Reshaping a minibinder against the DNA-protecting protein DprA

A phenylalanine, followed directly by a tyrosine near the end of a helix, was the landmark of this site on the DNA-protecting protein DprA. Leucines and charged residues lay nearby, and a 75-residue minibinder faced the patch with both its helices. All structures and binding effects described here were computed, and none was measured.

Target sequence: MKRHHKLLKLIYAGFTTQELHKIYNVYHSFDLNFLQLKPILRQILNCHERTLDNKLSKFQNLKIKMLIEELENKEITPIYFDSEVYPRLLLEIYDYPFVLFAKGNINLLNYTNALAIVGSRDATHYTADALDQIVPELIKNNIYIVSGLAKGADNYAHLACNFYGGHTIGVLAYGHDFIYPAETALIRRLMEKRHIVISEYPPTTPIQKFRFPERNRIISGLAQGILITEAKERSGSLITLDQGLEQNRNIYCLPGPIVHELSAGCNKRIKEGAKLVQCTHDIIEDYFFPDISKN

Starting binder: MGRIISSEVREDGDDVIVKLFTEDGETITERVNVDSPVISAVHLQILFLALESDPGLYDDLLRRLREAVERVKSR

Co-folded model of the target and the binder:
Amino acid sequence: MKRHHKLLKLIYAGFTTQELHKIYNVYHSFDLNFLQLKPILRQILNCHERTLDNKLSKFQNLKIKMLIEELENKEITPIYFDSEVYPRLLLEIYDYPFVLFAKGNINLLNYTNALAIVGSRDATHYTADALDQIVPELIKNNIYIVSGLAKGADNYAHLACNFYGGHTIGVLAYGHDFIYPAETALIRRLMEKRHIVISEYPPTTPIQKFRFPERNRIISGLAQGILITEAKERSGSLITLDQGLEQNRNIYCLPGPIVHELSAGCNKRIKEGAKLVQCTHDIIEDYFFPDISKN
Amino acid sequence: MGRIISSEVREDGDDVIVKLFTEDGETITERVNVDSPVISAVHLQILFLALESDPGLYDDLLRRLREAVERVKSR
Repeated sequence: MKRHHKLLKLIYAGFTTQELHKIYNVYHSFDLNFLQLKPILRQILNCHERTLDNKLSKFQNLKIKMLIEELENKEITPIYFDSEVYPRLLLEIYDYPFVLFAKGNINLLNYTNALAIVGSRDATHYTADALDQIVPELIKNNIYIVSGLAKGADNYAHLACNFYGGHTIGVLAYGHDFIYPAETALIRRLMEKRHIVISEYPPTTPIQKFRFPERNRIISGLAQGILITEAKERSGSLITLDQGLEQNRNIYCLPGPIVHELSAGCNKRIKEGAKLVQCTHDIIEDYFFPDISKN
Repeated sequence: MGRIISSEVREDGDDVIVKLFTEDGETITERVNVDSPVISAVHLQILFLALESDPGLYDDLLRRLREAVERVKSR
């Protein structure tokens, strides 16, 4: 109800998650008189006065009823950080998003176990074949699959999960209005109906390079472990693995031939202590499976 | 094109063949070898068409497709 209206308007006004955490750490609330607090906010956020003025002006001019109507028309549900359906694992990361914009089956966010599966945008049939072997047993153990709807490894992870009857969560680096890339458009549309697609950003937020690392922290933060299937030594997909390590998540890699550059990132990380995965048991043995007698 | 009203899944050697039947009397046919990477990727278009017409049809088609692939792979 009213409790989240100011938070939603702050997000639409362009306040970043980092800025929102700075505010929340001081006040433990977003139900504040932001014009009255402007001098203190400038200090807390350590930002230019003009930048803060522009955001506060936009905040004041936003009509909450119009924002809610837009979300309803687009079939997008805002999931607030203090909601019962907000993923509990995600609250553990220091920079958790205060709102997730969700399209699909909201009840899927009330999961217990998940594995993030990511890798190269140029992932080969090796990724597809490996996931064909690994994913069915993950699903039998009720482990959800989280990925970013990118080309390559992400795409293979979602497709395998869907085919074998599991549950998958797609995390966007932009607003729901943007369909990207073309290669994942169809699985994404299917996921919006049978699974769930989420974003930290309002629907109209455009694609920007700096948002992909921001999105990756949510992928890793949603799961107890992260599996990289194929990656070059300096691959952007290894950023998700590093974020998972910082979040105290388990780190898994597939090994590969030394002559293949798409094996180099994973092979190096295995040498550095990431767990070498040969089969699903190498992952499942690290998971905790609670008593199923409830709910 | 008309709505999908029914579907057929059958095995043909190492392949699984899916047919969708429309209310207009047309058919859409997909053939895939079971050794293809992530078989649902090959069938994704027809799975989505079924889902748009009837979620129950989609659920049943996906189950039958998965079962057919398993049978062919276990030969």

Each variant was built on the working design, the best binder so far, and compared with it. Replacements always refer to the binder.

The first variant was L51->D/Y58->F. Binder L51, in the first helix, lay against target K193 and R194, while Y58, in the second, hydrogen-bonded to target N162 and touched L190 and R194. The predicted effect was affinity-reducing. D51 found no lasting partner, F58 kept only L190, and binder L44 and F48 lost target L186. Removing both a greasy side chain and a hydrogen-bonding hydroxyl probably loosened this end of the interface.

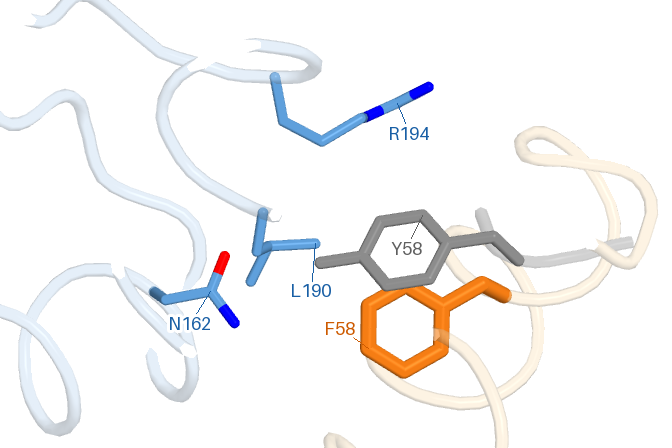
Y58->F beside target N162, L190 and R194, with the old side chain gray, the new one orange and target residues blue. In every panel, a dashed line is a polar contact in that particular model; a bond that most other predictions lack is treated as absent in the text.

Q45->M/L51->W changed the same leucine along with a first-helix glutamine that grazed target L186. The modelled consequence was weakened binding. M45 merely brushed target L190, W51 made no stable contact, and binder L44 and F48 again left target L186. Extra hydrophobic bulk apparently offered little without a surface to rest on.

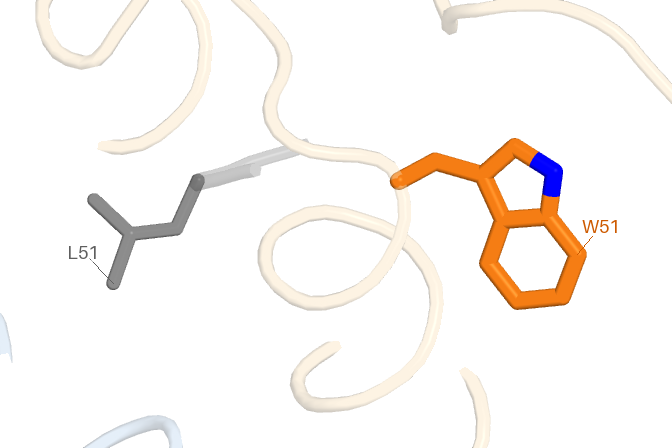
L51->W, with the old binder laid onto the new pose and no target residue close enough to draw.

I28->L/T29->E altered the binder's third strand, where neither residue had a lasting hold on the target. It had essentially no effect on predicted binding and was not kept. The new side chains also stayed clear of the target, which probably explained the tolerance.

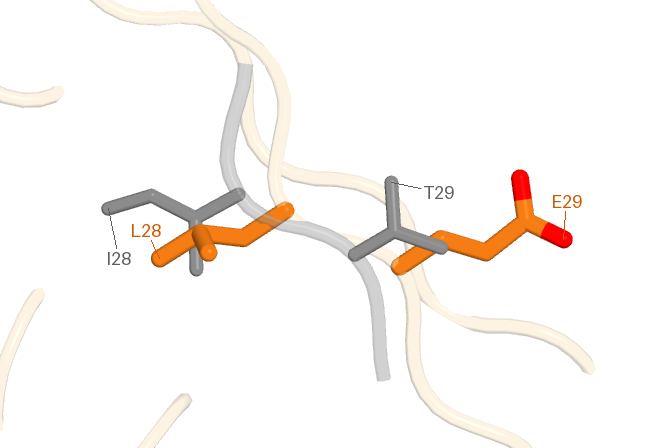
I28->L/T29->E, with no target residue near enough to show.

P37->Y/S40->W came at the start of the first helix, where P37 rested on target H125 and S40 just reached L159. The pair left computed binding about as it was, so the working design stood. Y37 touched target H125 and A128, while W40 spread across A128, L131, D132, Y156, L159, A160 and F163 and hydrogen-bonded to D132. The contacts did not explain why so much new packing brought no gain.

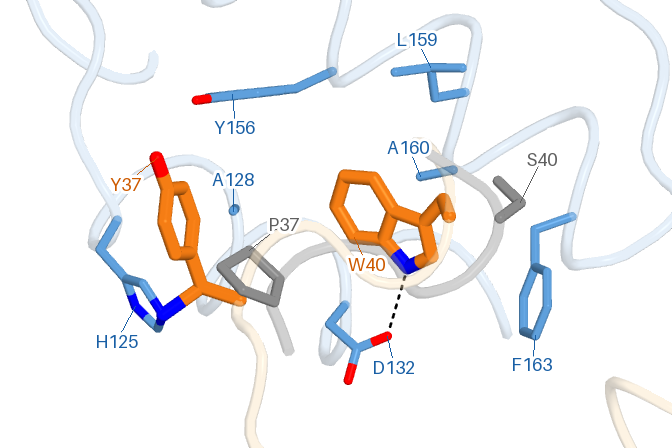
P37->Y/S40->W with target H125, A128, D132, Y156, L159, A160 and F163.

P37->V/L65->W replaced the proline on target H125 and a second-helix leucine on target F163. It was predicted to be affinity-enhancing and became the working design. V37 and W65 both lay against F163, and binder K73 gained a hydrogen bond to target Y164. A branched side chain and a broad ring plausibly covered the phenylalanine better, though neither replacement was tested alone.

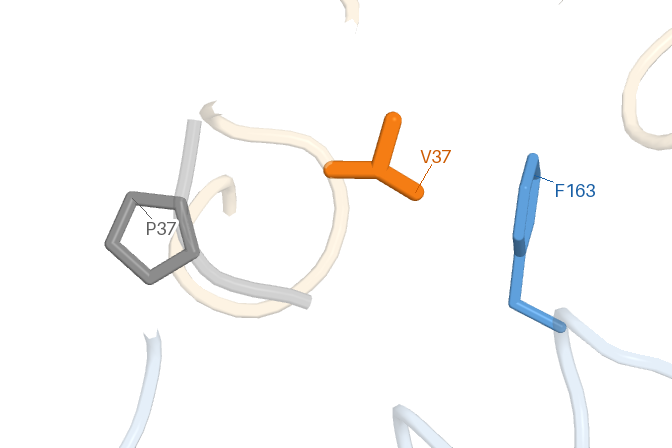
P37->V beside target F163, with the old binder superimposed on the new pose.

In L44->A/L51->F, the outgoing L44 of the first helix sat on target L159, L186 and I187, and L51 now touched L190, K193 and R194. The expected consequence was weaker binding. F51 kept the leucine's partners, but A44 hardly reached L159, and binder Y58 lost target R194. Shortening residue 44 probably left a hydrophobic patch uncovered.

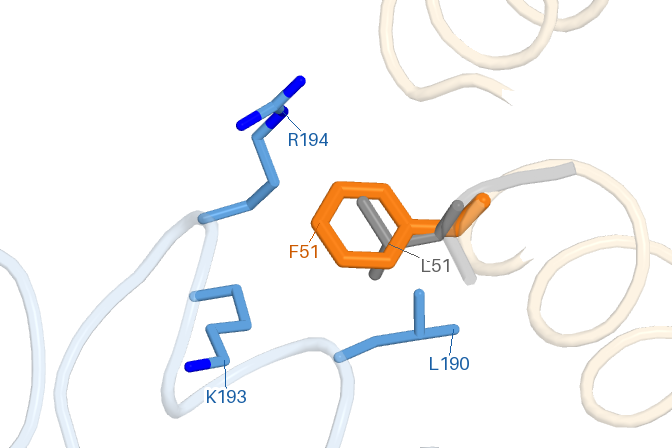
L51->F with target L190, K193 and R194.

D59->L/R66->K involved the second helix, where D59 formed a salt bridge with target R194 and R66 lay across F163 and Y164. It weakened predicted binding sharply. L59 still touched R194 but could not pair with its charge, and K66 retained only Y164. Either loss might have contributed.

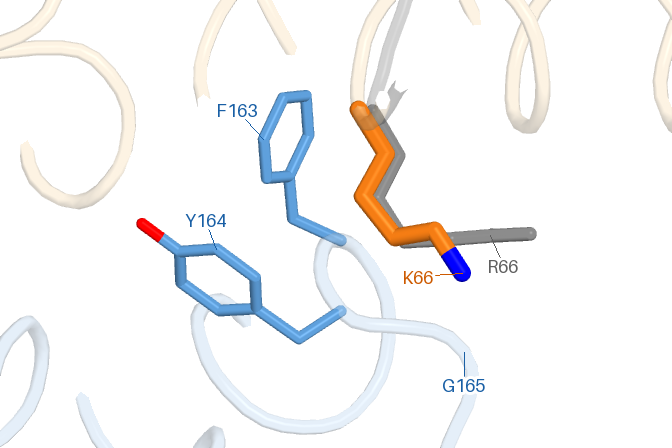
R66->K with target F163, Y164 and G165.

Further along that helix, V69->E/E70->R replaced a valine resting on target F163 and a glutamate that skimmed Y164. Modelled binding became much weaker. E69 still touched F163 and hydrogen-bonded to Y164, but its negative charge sat close to target D132. R70 found no partner, and binder K73 lost its bond to Y164. Charge repulsion beside a hydrophobic contact was a likely cause.

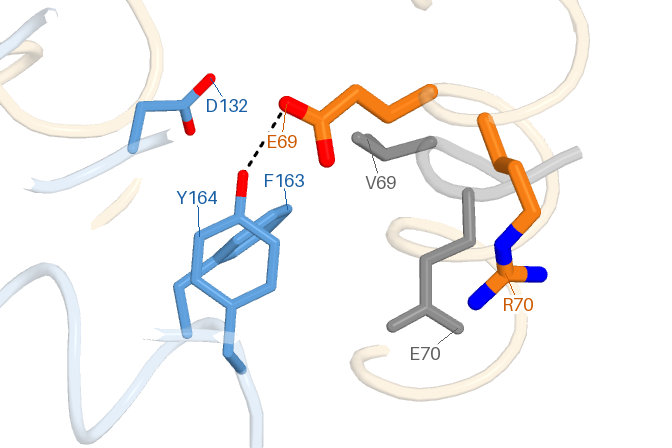
V69->E/E70->R near target D132, F163 and Y164.

V34->A/L51->Y combined a loop position that brushed target D132 with the leucine on L190, K193 and R194. The prediction was reduced affinity. A34 made no lasting contact and Y51 lost L190. Elsewhere, binder H43 reached target F163 and binder I39 left target Y156. Every variant replacing L51 had fared worse, suggesting that leucine suited the position, although each carried a second replacement.

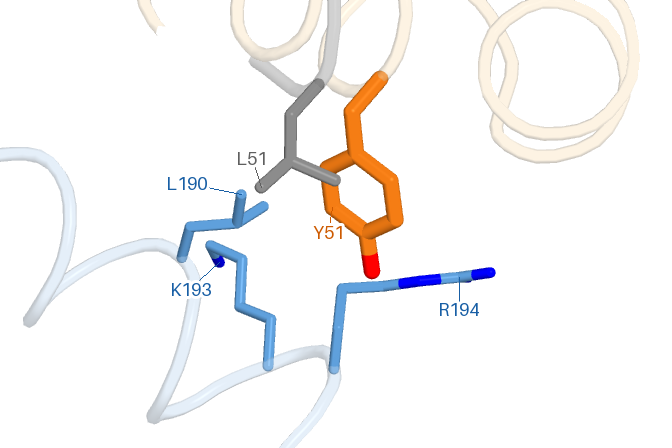
L51->Y with target L190, K193 and R194.

L47->N/P55->E changed a first-helix leucine that grazed target N162 and a proline, opening the second helix, that grazed R194. The computed consequence was greatly weakened binding. N47 had no stable contact, while E55 formed a salt bridge with target K193. The binder shifted, gaining hydrogen bonds to target D129 and D132 and packing on F163, but its L44 left target L159, L186 and I187. The gains apparently could not pay for the rearrangement.

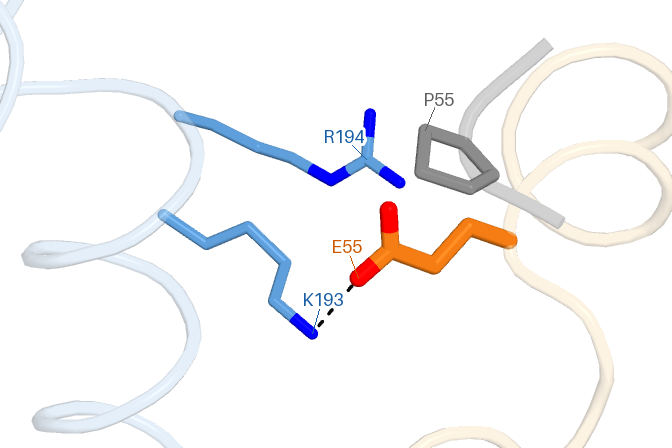
P55->E with target K193 and R194.

L44->R/W65->Y replaced the leucine on target L159, L186 and I187 and the tryptophan on F163. It severely weakened predicted binding. Y65 stayed on F163, but R44 made no enduring contact. Like alanine, arginine probably served this hydrophobic patch poorly, though the smaller ring at 65 could also have mattered.

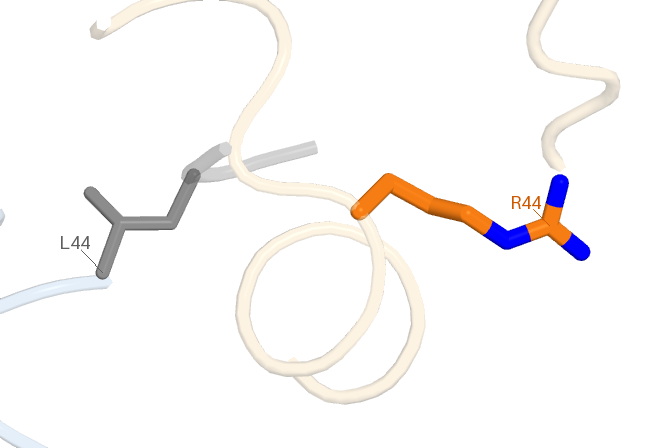
L44->R, with the old binder laid onto the new pose and no target residue within drawing range.

D35->F/R66->E replaced a loop aspartate close to the like-charged target D132 and the arginine on target F163 and Y164. Expected binding stayed about the same, and the variant was set aside. F35 skimmed D132, E66 moved to target G165, and binder Q45 settled on target L186. Relieving repulsion may have offset the lost packing. Alternatively, R66 was dispensable, which would implicate D59->L in the earlier drop.

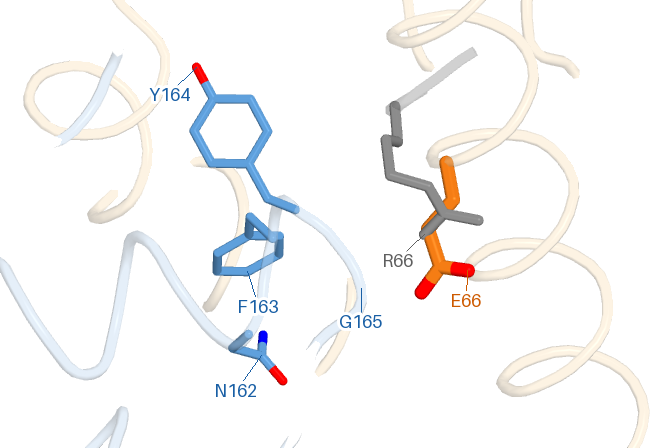
R66->E with target N162, F163, Y164 and G165.

I39->Q/I46->R lay in the first helix, where I39 touched target H125, A128 and Y156 and I46 had no regular partner. The modelled effect was affinity-enhancing, and this became the working design. Q39 kept only H125, and R46 just reached Y156. The binder shifted so that the backbone of its V37 and V38 hydrogen-bonded to target D132, and V37 met Y164. Binder L44 left its hydrophobic patch, so that contact was not essential in every pose. The gain probably came from the new seating, since aspartate suits the free backbone amides at the start of a helix.

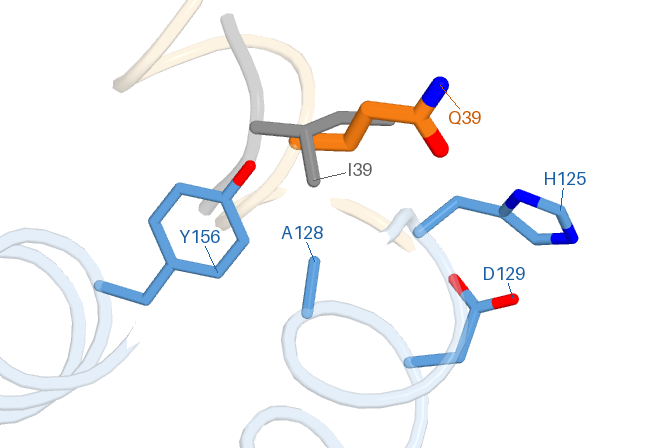
I39->Q with target H125, A128, D129 and Y156.

V38->T/L47->I replaced a valine nestled among target A128, D132, Y156 and A160 and a leucine now without a stable contact. The predicted consequence was much weaker binding. T38 kept the backbone bond to D132 and added another hydrogen bond, while I47 remained unengaged. The binder shifted again. Despite new contacts with target D129, L190 and R194, its Q45 lost hydrogen bonds to target N155 and E183, and its F48 left target L186. A hydroxyl in this largely nonpolar niche may have disturbed the seating.

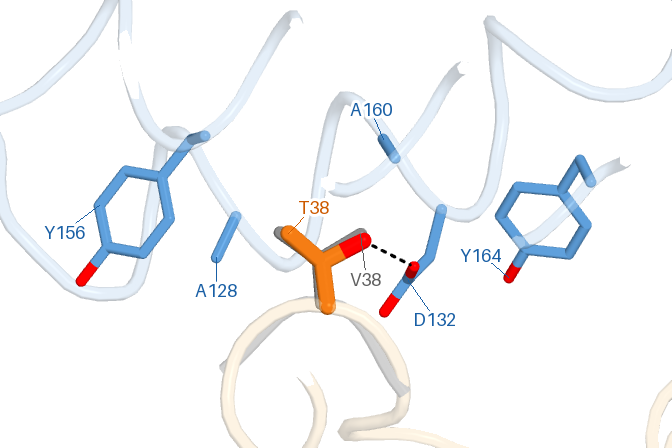
V38->T with target A128, D132, Y156, A160 and Y164.

The best design overall carried P37->V/I39->Q/I46->R/L65->W. It was predicted to bind far better than the starting binder, with a confidently modelled interface.

Final binder: MGRIISSEVREDGDDVIVKLFTEDGETITERVNVDSVVQSAVHLQRLFLALESDPGLYDDLLRRWREAVERVKSR

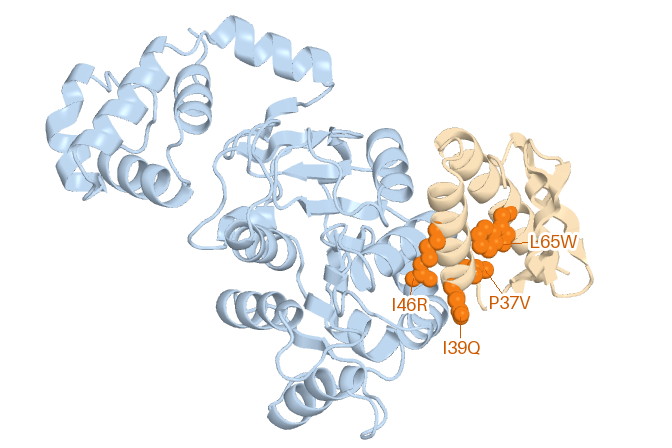
The final complex, with the target pale blue, the binder pale orange and side chains differing from the start as orange spheres.

The predictions favored nonpolar cover for target F163, supplied by binder V37, W65 and V69. They also favored a helix start offering its backbone to target D132, with a small hydrophobic V38 against target A128, Y156 and A160. Further along, binder V42 rested on target Y156 and L159, polar Q45 hydrogen-bonded to target N155 and the backbone of E183 and I187, and binder F48, L49, P55 and Y58 gathered around target L186.

With the caveat that replacements came in pairs, the predictions argued against an acid at binder position 69, a polar residue at 38 and leucine in place of D59. In the earlier pose, they also disfavored replacing L44 or L51. Extra bulk, hydrogen bonds or salt bridges were no guarantee of a gain, particularly when packing elsewhere was lost.